# Side-chain replacements in a nanobody against an Enterobacteriaceae adhesin

A loop tryptophan, lying beside a face of β-strands, was the most distinctive residue of the site on this Enterobacteriaceae adhesin. All structures and binding effects described here were computed, not measured.

Target sequence: MKKIVLGLTLLASAFNVMAIGHCDKVIVEDSILNTGEITSQGVSKYPLEFLENGNLMMIKMHGVNFDFQTSPVRNDKWKEGDKMQMRTGLIETSEASNQLIYIKDGETYSGIQMVIKVSGKQRSLMGVDCVVDSE

Starting nanobody: QVQLVESGGGSVQAGGSLRLSCAASGYTFSILTIAWFRQAPGKGDERVAVIRRYSDRTNYADSVKGRFTISQDNAKNTVYLQMNSLKPEDTALYYCASVRITLSNRLETNWGQGTQVTVSS

Numbering is sequential along each chain rather than by an antibody scheme, and all replacements were in the binder. Initially, binder Thr33, Ala35, Phe37, Ala97, Val99 and Trp111 surrounded target Trp78, while the CDR loops reached across the strands. Each mutant was made from the incumbent, the best design up to that point.

## p.Val99Ile/p.Thr102Ile

This pair was flagged for a predicted affinity loss. In CDR3, Val99 had rested against target Trp78, and Thr102 had made a backbone hydrogen bond to target Gln113. The mutant could not be placed reliably, so neither replacement could be singled out.

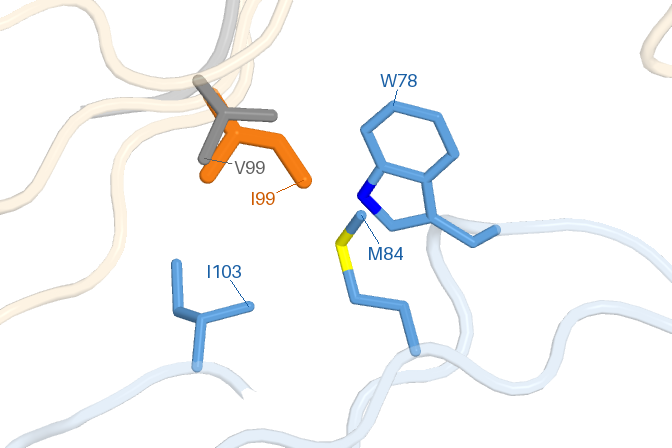
The p.Val99Ile site with target Trp78, Met84 and Ile103, showing the old side chain in gray, the new in orange and target residues in blue. The close-ups each come from a single predicted structure, whose polar contacts are dashed; the text follows the consensus of the predictions, so the two can differ.

## p.Leu32Trp

Against the incumbent, p.Leu32Trp was predicted to bind more weakly. Leu32 of CDR1 had lain against target Gly111 and Met126. No dependable binding mode emerged with tryptophan, whose indole may have been too bulky there.

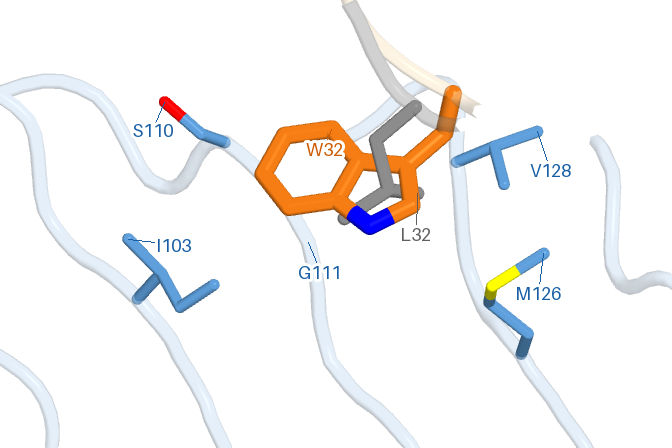
The p.Leu32Trp site with target Gly111, Met126 and Val128.

## p.Ser98Ile/p.Ile101Leu

With these replacements, the modelled complex seemed more loosely bound. In CDR3, Ser98 had only grazed target Trp78, whereas binder Ile101 had contacted target Ile101, Ile103 and Gln113. The mutant's orientation was uncertain, leaving the loss unexplained.

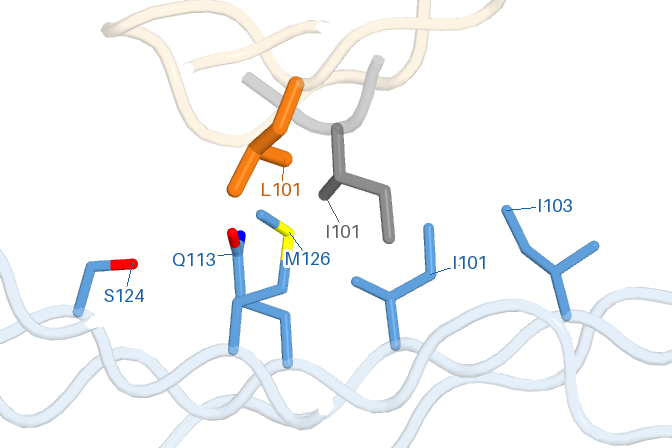
The p.Ile101Leu replacement, overlaid on the earlier pose, with target Ile101, Ile103 and Gln113.

## p.Tyr27Trp/p.Tyr54Phe

The prediction for this pair was poorer binding. Tyr27 of CDR1 had hydrogen-bonded to target Glu29, and Tyr54 of CDR2 had covered target Lys25, Ile27 and Val128. Both positions stayed aromatic but lost a hydroxyl; without a trustworthy pose, their separate effects were unknown.

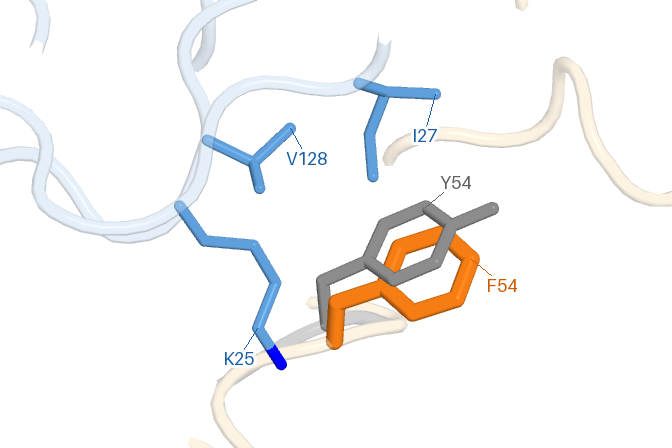
The p.Tyr54Phe replacement, overlaid on the earlier pose, with target Lys25, Ile27 and Val128.

## p.Phe29Tyr/p.Leu103Gly

Modelling flagged a possible affinity loss for this mutant. Phe29 of CDR1 had touched target Ile27 and Gln41, and Leu103 of CDR3 had touched target Glu29. No clear pose was found. Glycine may have loosened the loop, although the added hydroxyl could also have contributed.

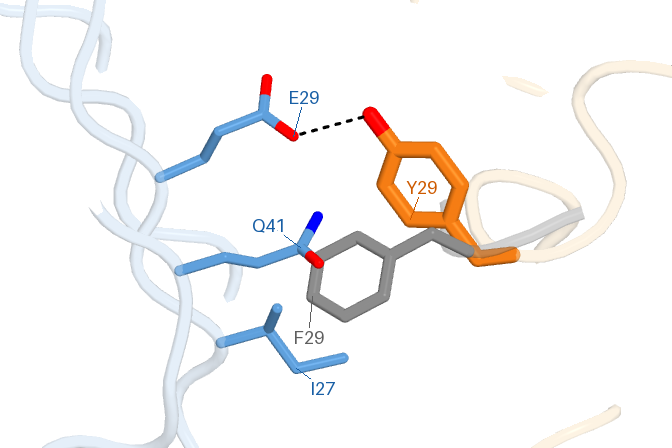
The p.Phe29Tyr site with target Ile27, Glu29 and Gln41.

## p.Ser30Leu/p.Leu32Thr

This CDR1 mutant was computed to bind more weakly than the incumbent. Ser30 had brushed target Met126, against which binder Leu32 also rested. The new contacts were unresolved, but the shorter, more polar threonine may have covered that patch less well.

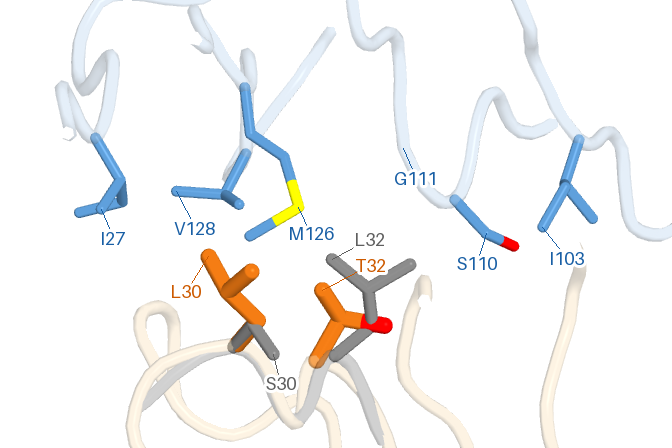
The p.Ser30Leu/p.Leu32Thr pair, overlaid on the earlier pose, with target Ile27, Gly111 and Met126.

## p.Leu32His

With p.Leu32His, the predicted complex seemed looser. Leucine's contacts with target Gly111 and Met126 gave way to no well-defined arrangement. Together with the tryptophan and threonine mutants, this suggested a preference for a medium-sized aliphatic side chain.

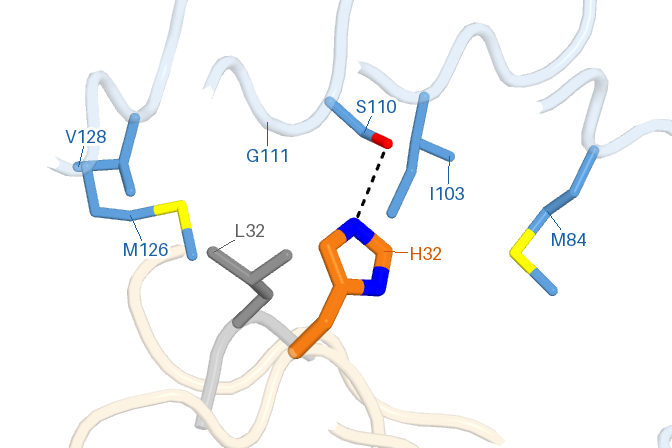
The p.Leu32His site with target Ser110, Gly111 and Met126.

## p.Asn105Glu

The computed result for p.Asn105Glu was poorer binding, and the starting design remained the incumbent. Asn105 of CDR3 had leaned on target Ile101 and hydrogen-bonded to target Gln113. The mutant lacked a reliable pose, possibly because a charge was costly beside that nonpolar surface.

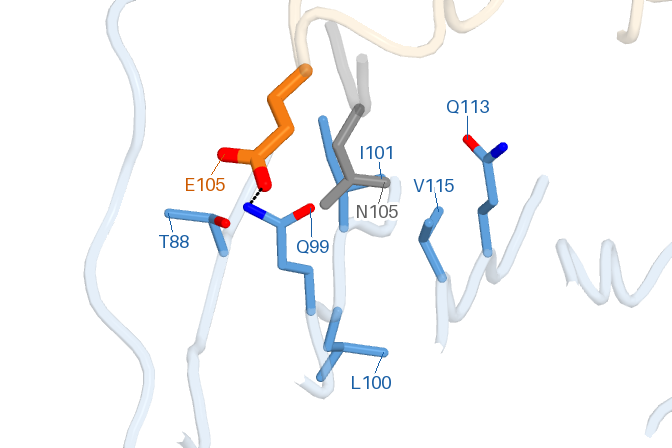
The p.Asn105Glu site with target Gln99, Ile101 and Gln113.

## p.Ile101Phe

This replacement was flagged for a large predicted affinity gain and was carried forward. Phe101 kept the contacts with target Ile101, Ile103 and Gln113 and added target Tyr102, Gly111 and Met126. Its broad, flat ring probably covered the largely nonpolar strand face more completely.

Elsewhere, binder Tyr27 and Ser30 settled against target Glu29 and Met126, respectively. Binder Asn105 exchanged its hydrogen bond to target Gln113 for one to the target Gly89 backbone, and binder Arg47 lost its salt bridge with target Asp105.

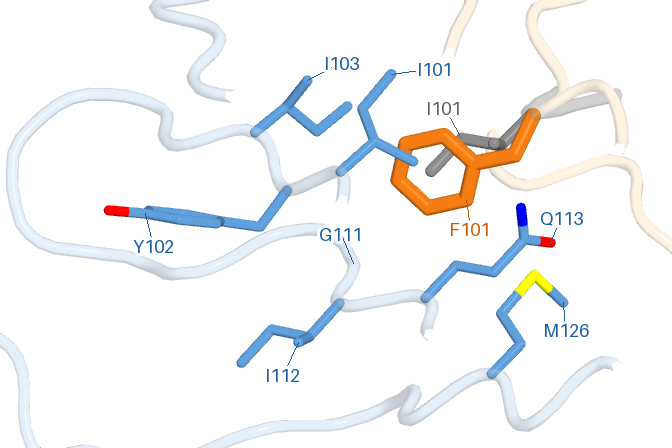
The p.Ile101Phe site with target Ile101, Tyr102, Ile103, Gly111, Gln113 and Met126.

## p.Ser30Ile/p.Leu103His

Relative to the new incumbent, this mutant was predicted to bind far more weakly. Binder residue 30 shifted from target Met126 to Ile27, and the backbone hydrogen bond of residue 103 moved from target Lys117 to Gln122. Binder Tyr27, Leu32 and Phe101 also lost packing contacts, suggesting a disturbance across CDR1 and CDR3 that gains elsewhere did not offset.

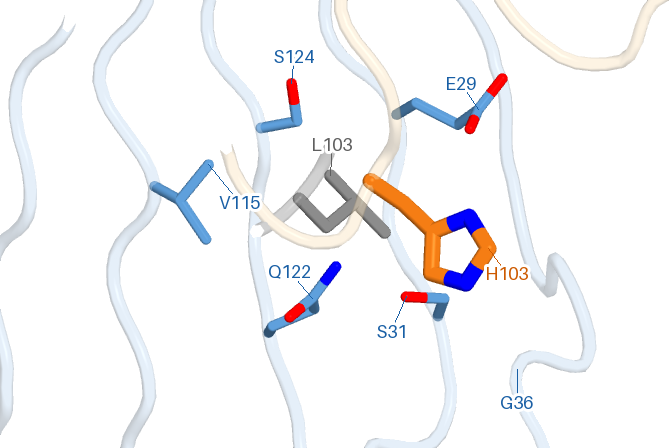
The p.Leu103His site with target Glu29, Val115 and Gln122.

## p.Asn105Ala/p.Leu107Pro

With this CDR3 pair, the modelled complex seemed about as tightly bound, and the incumbent was retained. Alanine gave up hydrogen bonds to the backbone of target Gly89 and Leu100, while proline kept target Met86 and Ile103 but lost Asp76 and Ile101. A restored salt bridge between binder Arg47 and target Asp105 may have helped compensate.

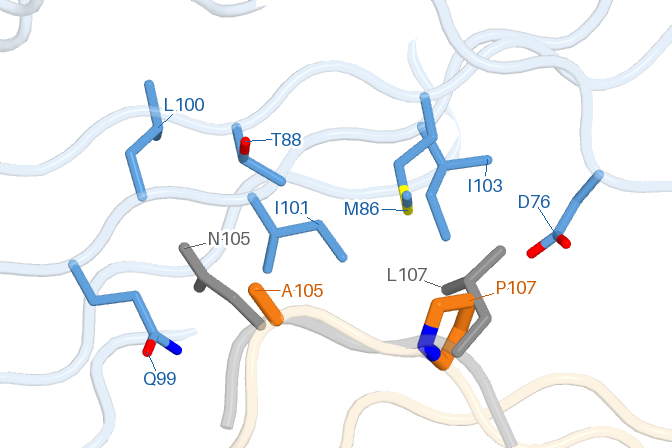
The p.Asn105Ala/p.Leu107Pro sites with target Met86, Gln99, Ile101 and Ile103.

## p.Thr109Ile

Predicted binding was essentially unaffected by p.Thr109Ile, which was not kept. Thr109 of CDR3 had made no persistent target contact, and isoleucine only skimmed target Lys77 and Met84, apparently burying little of its added nonpolar surface.

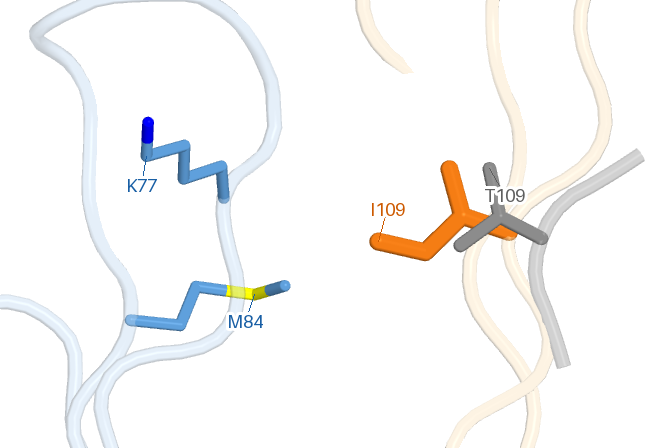
The p.Thr109Ile site with target Lys77 and Met84.

## p.Val99Leu/p.Asn105Ala

Modelling flagged a possible affinity gain, and this mutant became the incumbent. Leu99 stayed against target Trp78 and also reached target Met84. Ala105 made only glancing contacts in place of asparagine's hydrogen bonds. Leucine's longer reach, without the β-branching of valine or isoleucine, was a plausible cause, but neither replacement was tested alone.

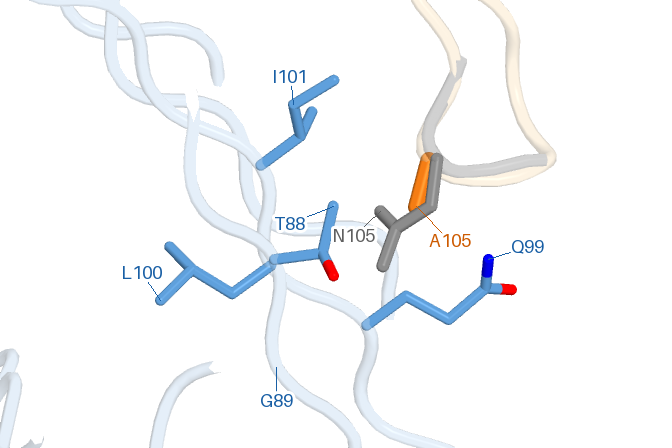
The p.Asn105Ala site with target Gly89, Gln99, Leu100 and Ile101.

## p.Phe101Tyr/p.Ala105Ser

Compared with the incumbent, this mutant was expected to bind far more weakly. Phe101 had been seated among target Ile101, Ile103, Gly111, Ile112, Gln113 and Met126, whereas Ala105 was peripheral. Each position gained a hydroxyl, and no credible pose remained. Burying the tyrosine hydroxyl may have been costly, though its effect was not isolated.

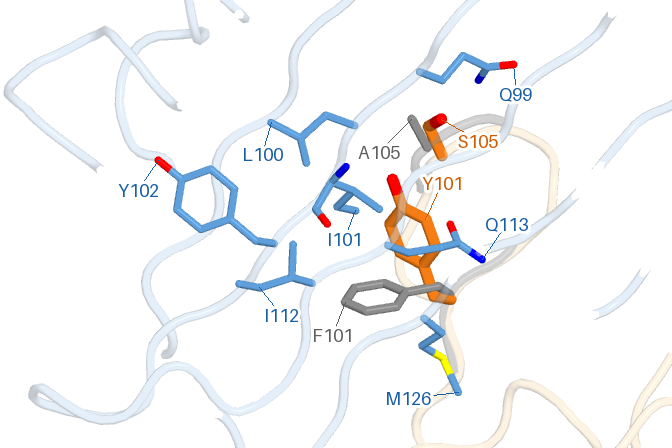
The p.Phe101Tyr/p.Ala105Ser pair, overlaid on the earlier pose, with target Gln99, Ile101, Gln113 and Met126.

## p.Phe101Leu

With p.Phe101Leu, the computed complex seemed more loosely bound. Leucine retained most of the ring's partners but lost target Ile112, and binder Thr102 and Leu103 lost their backbone hydrogen bonds to target Gln113 and Lys117. Hydrophobicity alone therefore appeared insufficient; the ring may also have positioned the adjoining loop.

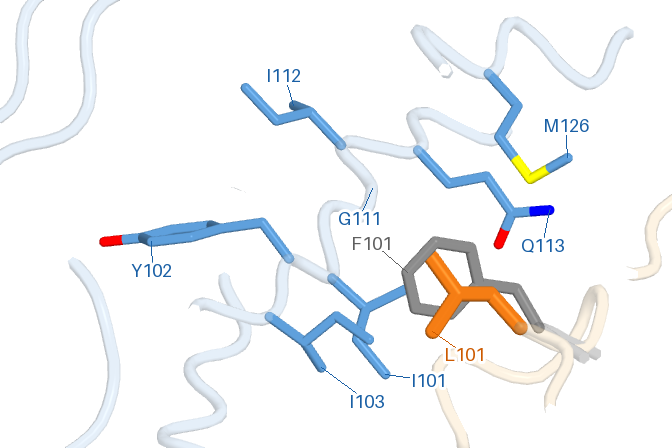
The p.Phe101Leu site with target Ile103, Ile112, Gln113 and Met126.

## p.Leu99Asn/p.Leu107Phe

Overall, this pair gave poorer predicted binding. Asn99 still touched target Trp78 but no longer Met84, while Phe107 kept target Ile103 and traded Asp76 for Met84. An amide may have suited the nonpolar surroundings poorly, although the bulkier residue 107 could also have been responsible.

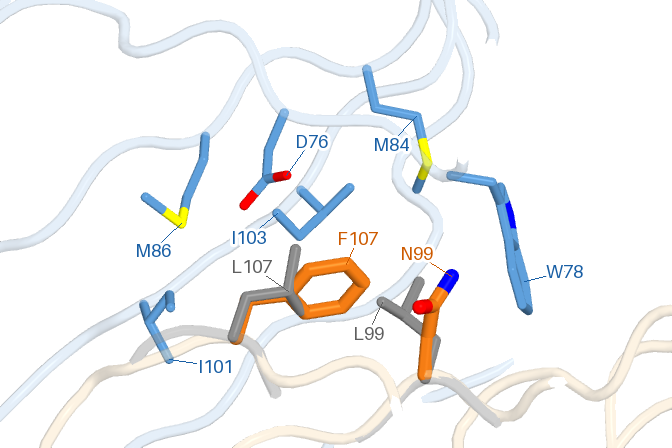
The p.Leu99Asn/p.Leu107Phe sites with target Asp76, Trp78, Met84 and Ile103.

## p.Phe29Pro/p.Thr33Tyr

This CDR1 pair was flagged for a predicted affinity gain and was carried forward. Thr33 had touched only target Trp78. Tyr33 also lay against target Met84, Ile103 and Ser110 and hydrogen-bonded to target Asp105 and Ser110, consistent with a ring covering nonpolar surface and a hydroxyl reaching its polar rim. Pro29 kept target Ile27 but released Glu29 and Gln41. Proline may have stiffened the loop, so the gain could not be assigned to tyrosine alone.

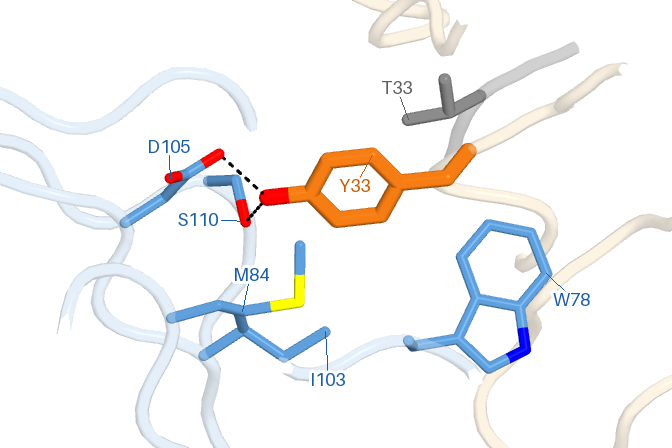
The p.Thr33Tyr site with target Trp78, Met84, Ile103, Asp105 and Ser110.

## p.Ser104Arg/p.Thr109Ala

This CDR3 mutant was predicted to bind far more weakly than the incumbent. By this stage, Thr109 both rested against and hydrogen-bonded to target Trp78, whereas alanine scarcely reached it. Binder residue 104 stayed marginal, near target Gln99, and binder Arg52 lost its hydrogen bond to target Thr108. Removing the threonine hydroxyl was a likely contributor, but arginine's bulk and charge could not be excluded.

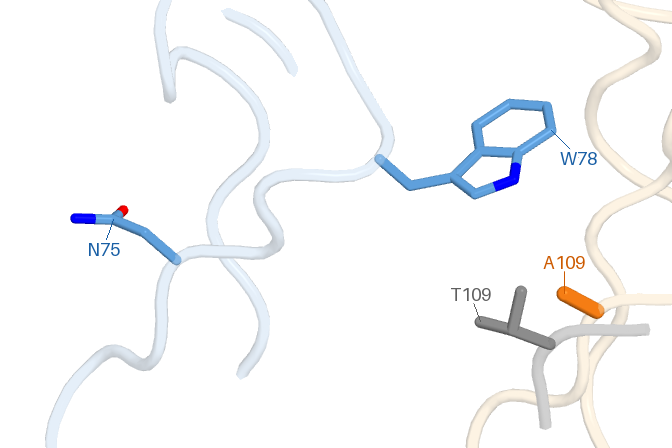
The p.Thr109Ala site with target Asn75 and Trp78.

## p.Phe29Pro/p.Thr33Tyr/p.Val99Leu/p.Ile101Phe/p.Asn105Ala

The best design combined these replacements. Its interface was confidently modelled, and its predicted binding was far better than that of the starting nanobody.

Final sequence: QVQLVESGGGSVQAGGSLRLSCAASGYTPSILYIAWFRQAPGKGDERVAVIRRYSDRTNYADSVKGRFTISQDNAKNTVYLQMNSLKPEDTALYYCASLRFTLSARLETNWGQGTQVTVSS

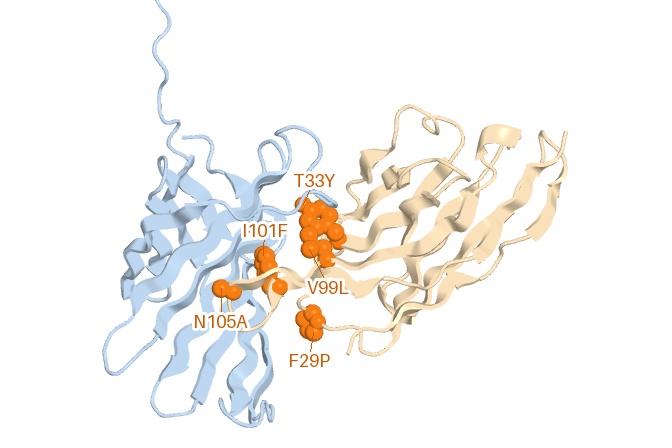
The whole final complex, with the target pale blue, the binder pale orange and side chains differing from the start as orange spheres.

## What the predictions favored

On the strand face, the predictions favored phenylalanine at binder position 101, spanning target Ile101, Ile103, Gly111, Gln113 and Met126; this was the only gain traced to a single replacement. Around target Trp78, they favored designs with aliphatic Leu99, aromatic and hydrogen-bonding Tyr33, and hydroxyl-bearing Thr109, although this evidence came from paired replacements. Leucine was preferred at binder position 32, while Pro29 and a small Ala105 were accommodated.

The predictions argued against bulky or polar residues at binder position 32, glutamate at 105 and aliphatic residues at 101. With less certain attribution, they also disfavored tyrosine at 101, asparagine or isoleucine at 99, glycine or histidine at 103, and alanine at 109. Overall, they favored close nonpolar coverage of target Trp78 and the neighboring strands, with polar groups placed where the target offered a hydrogen-bonding partner.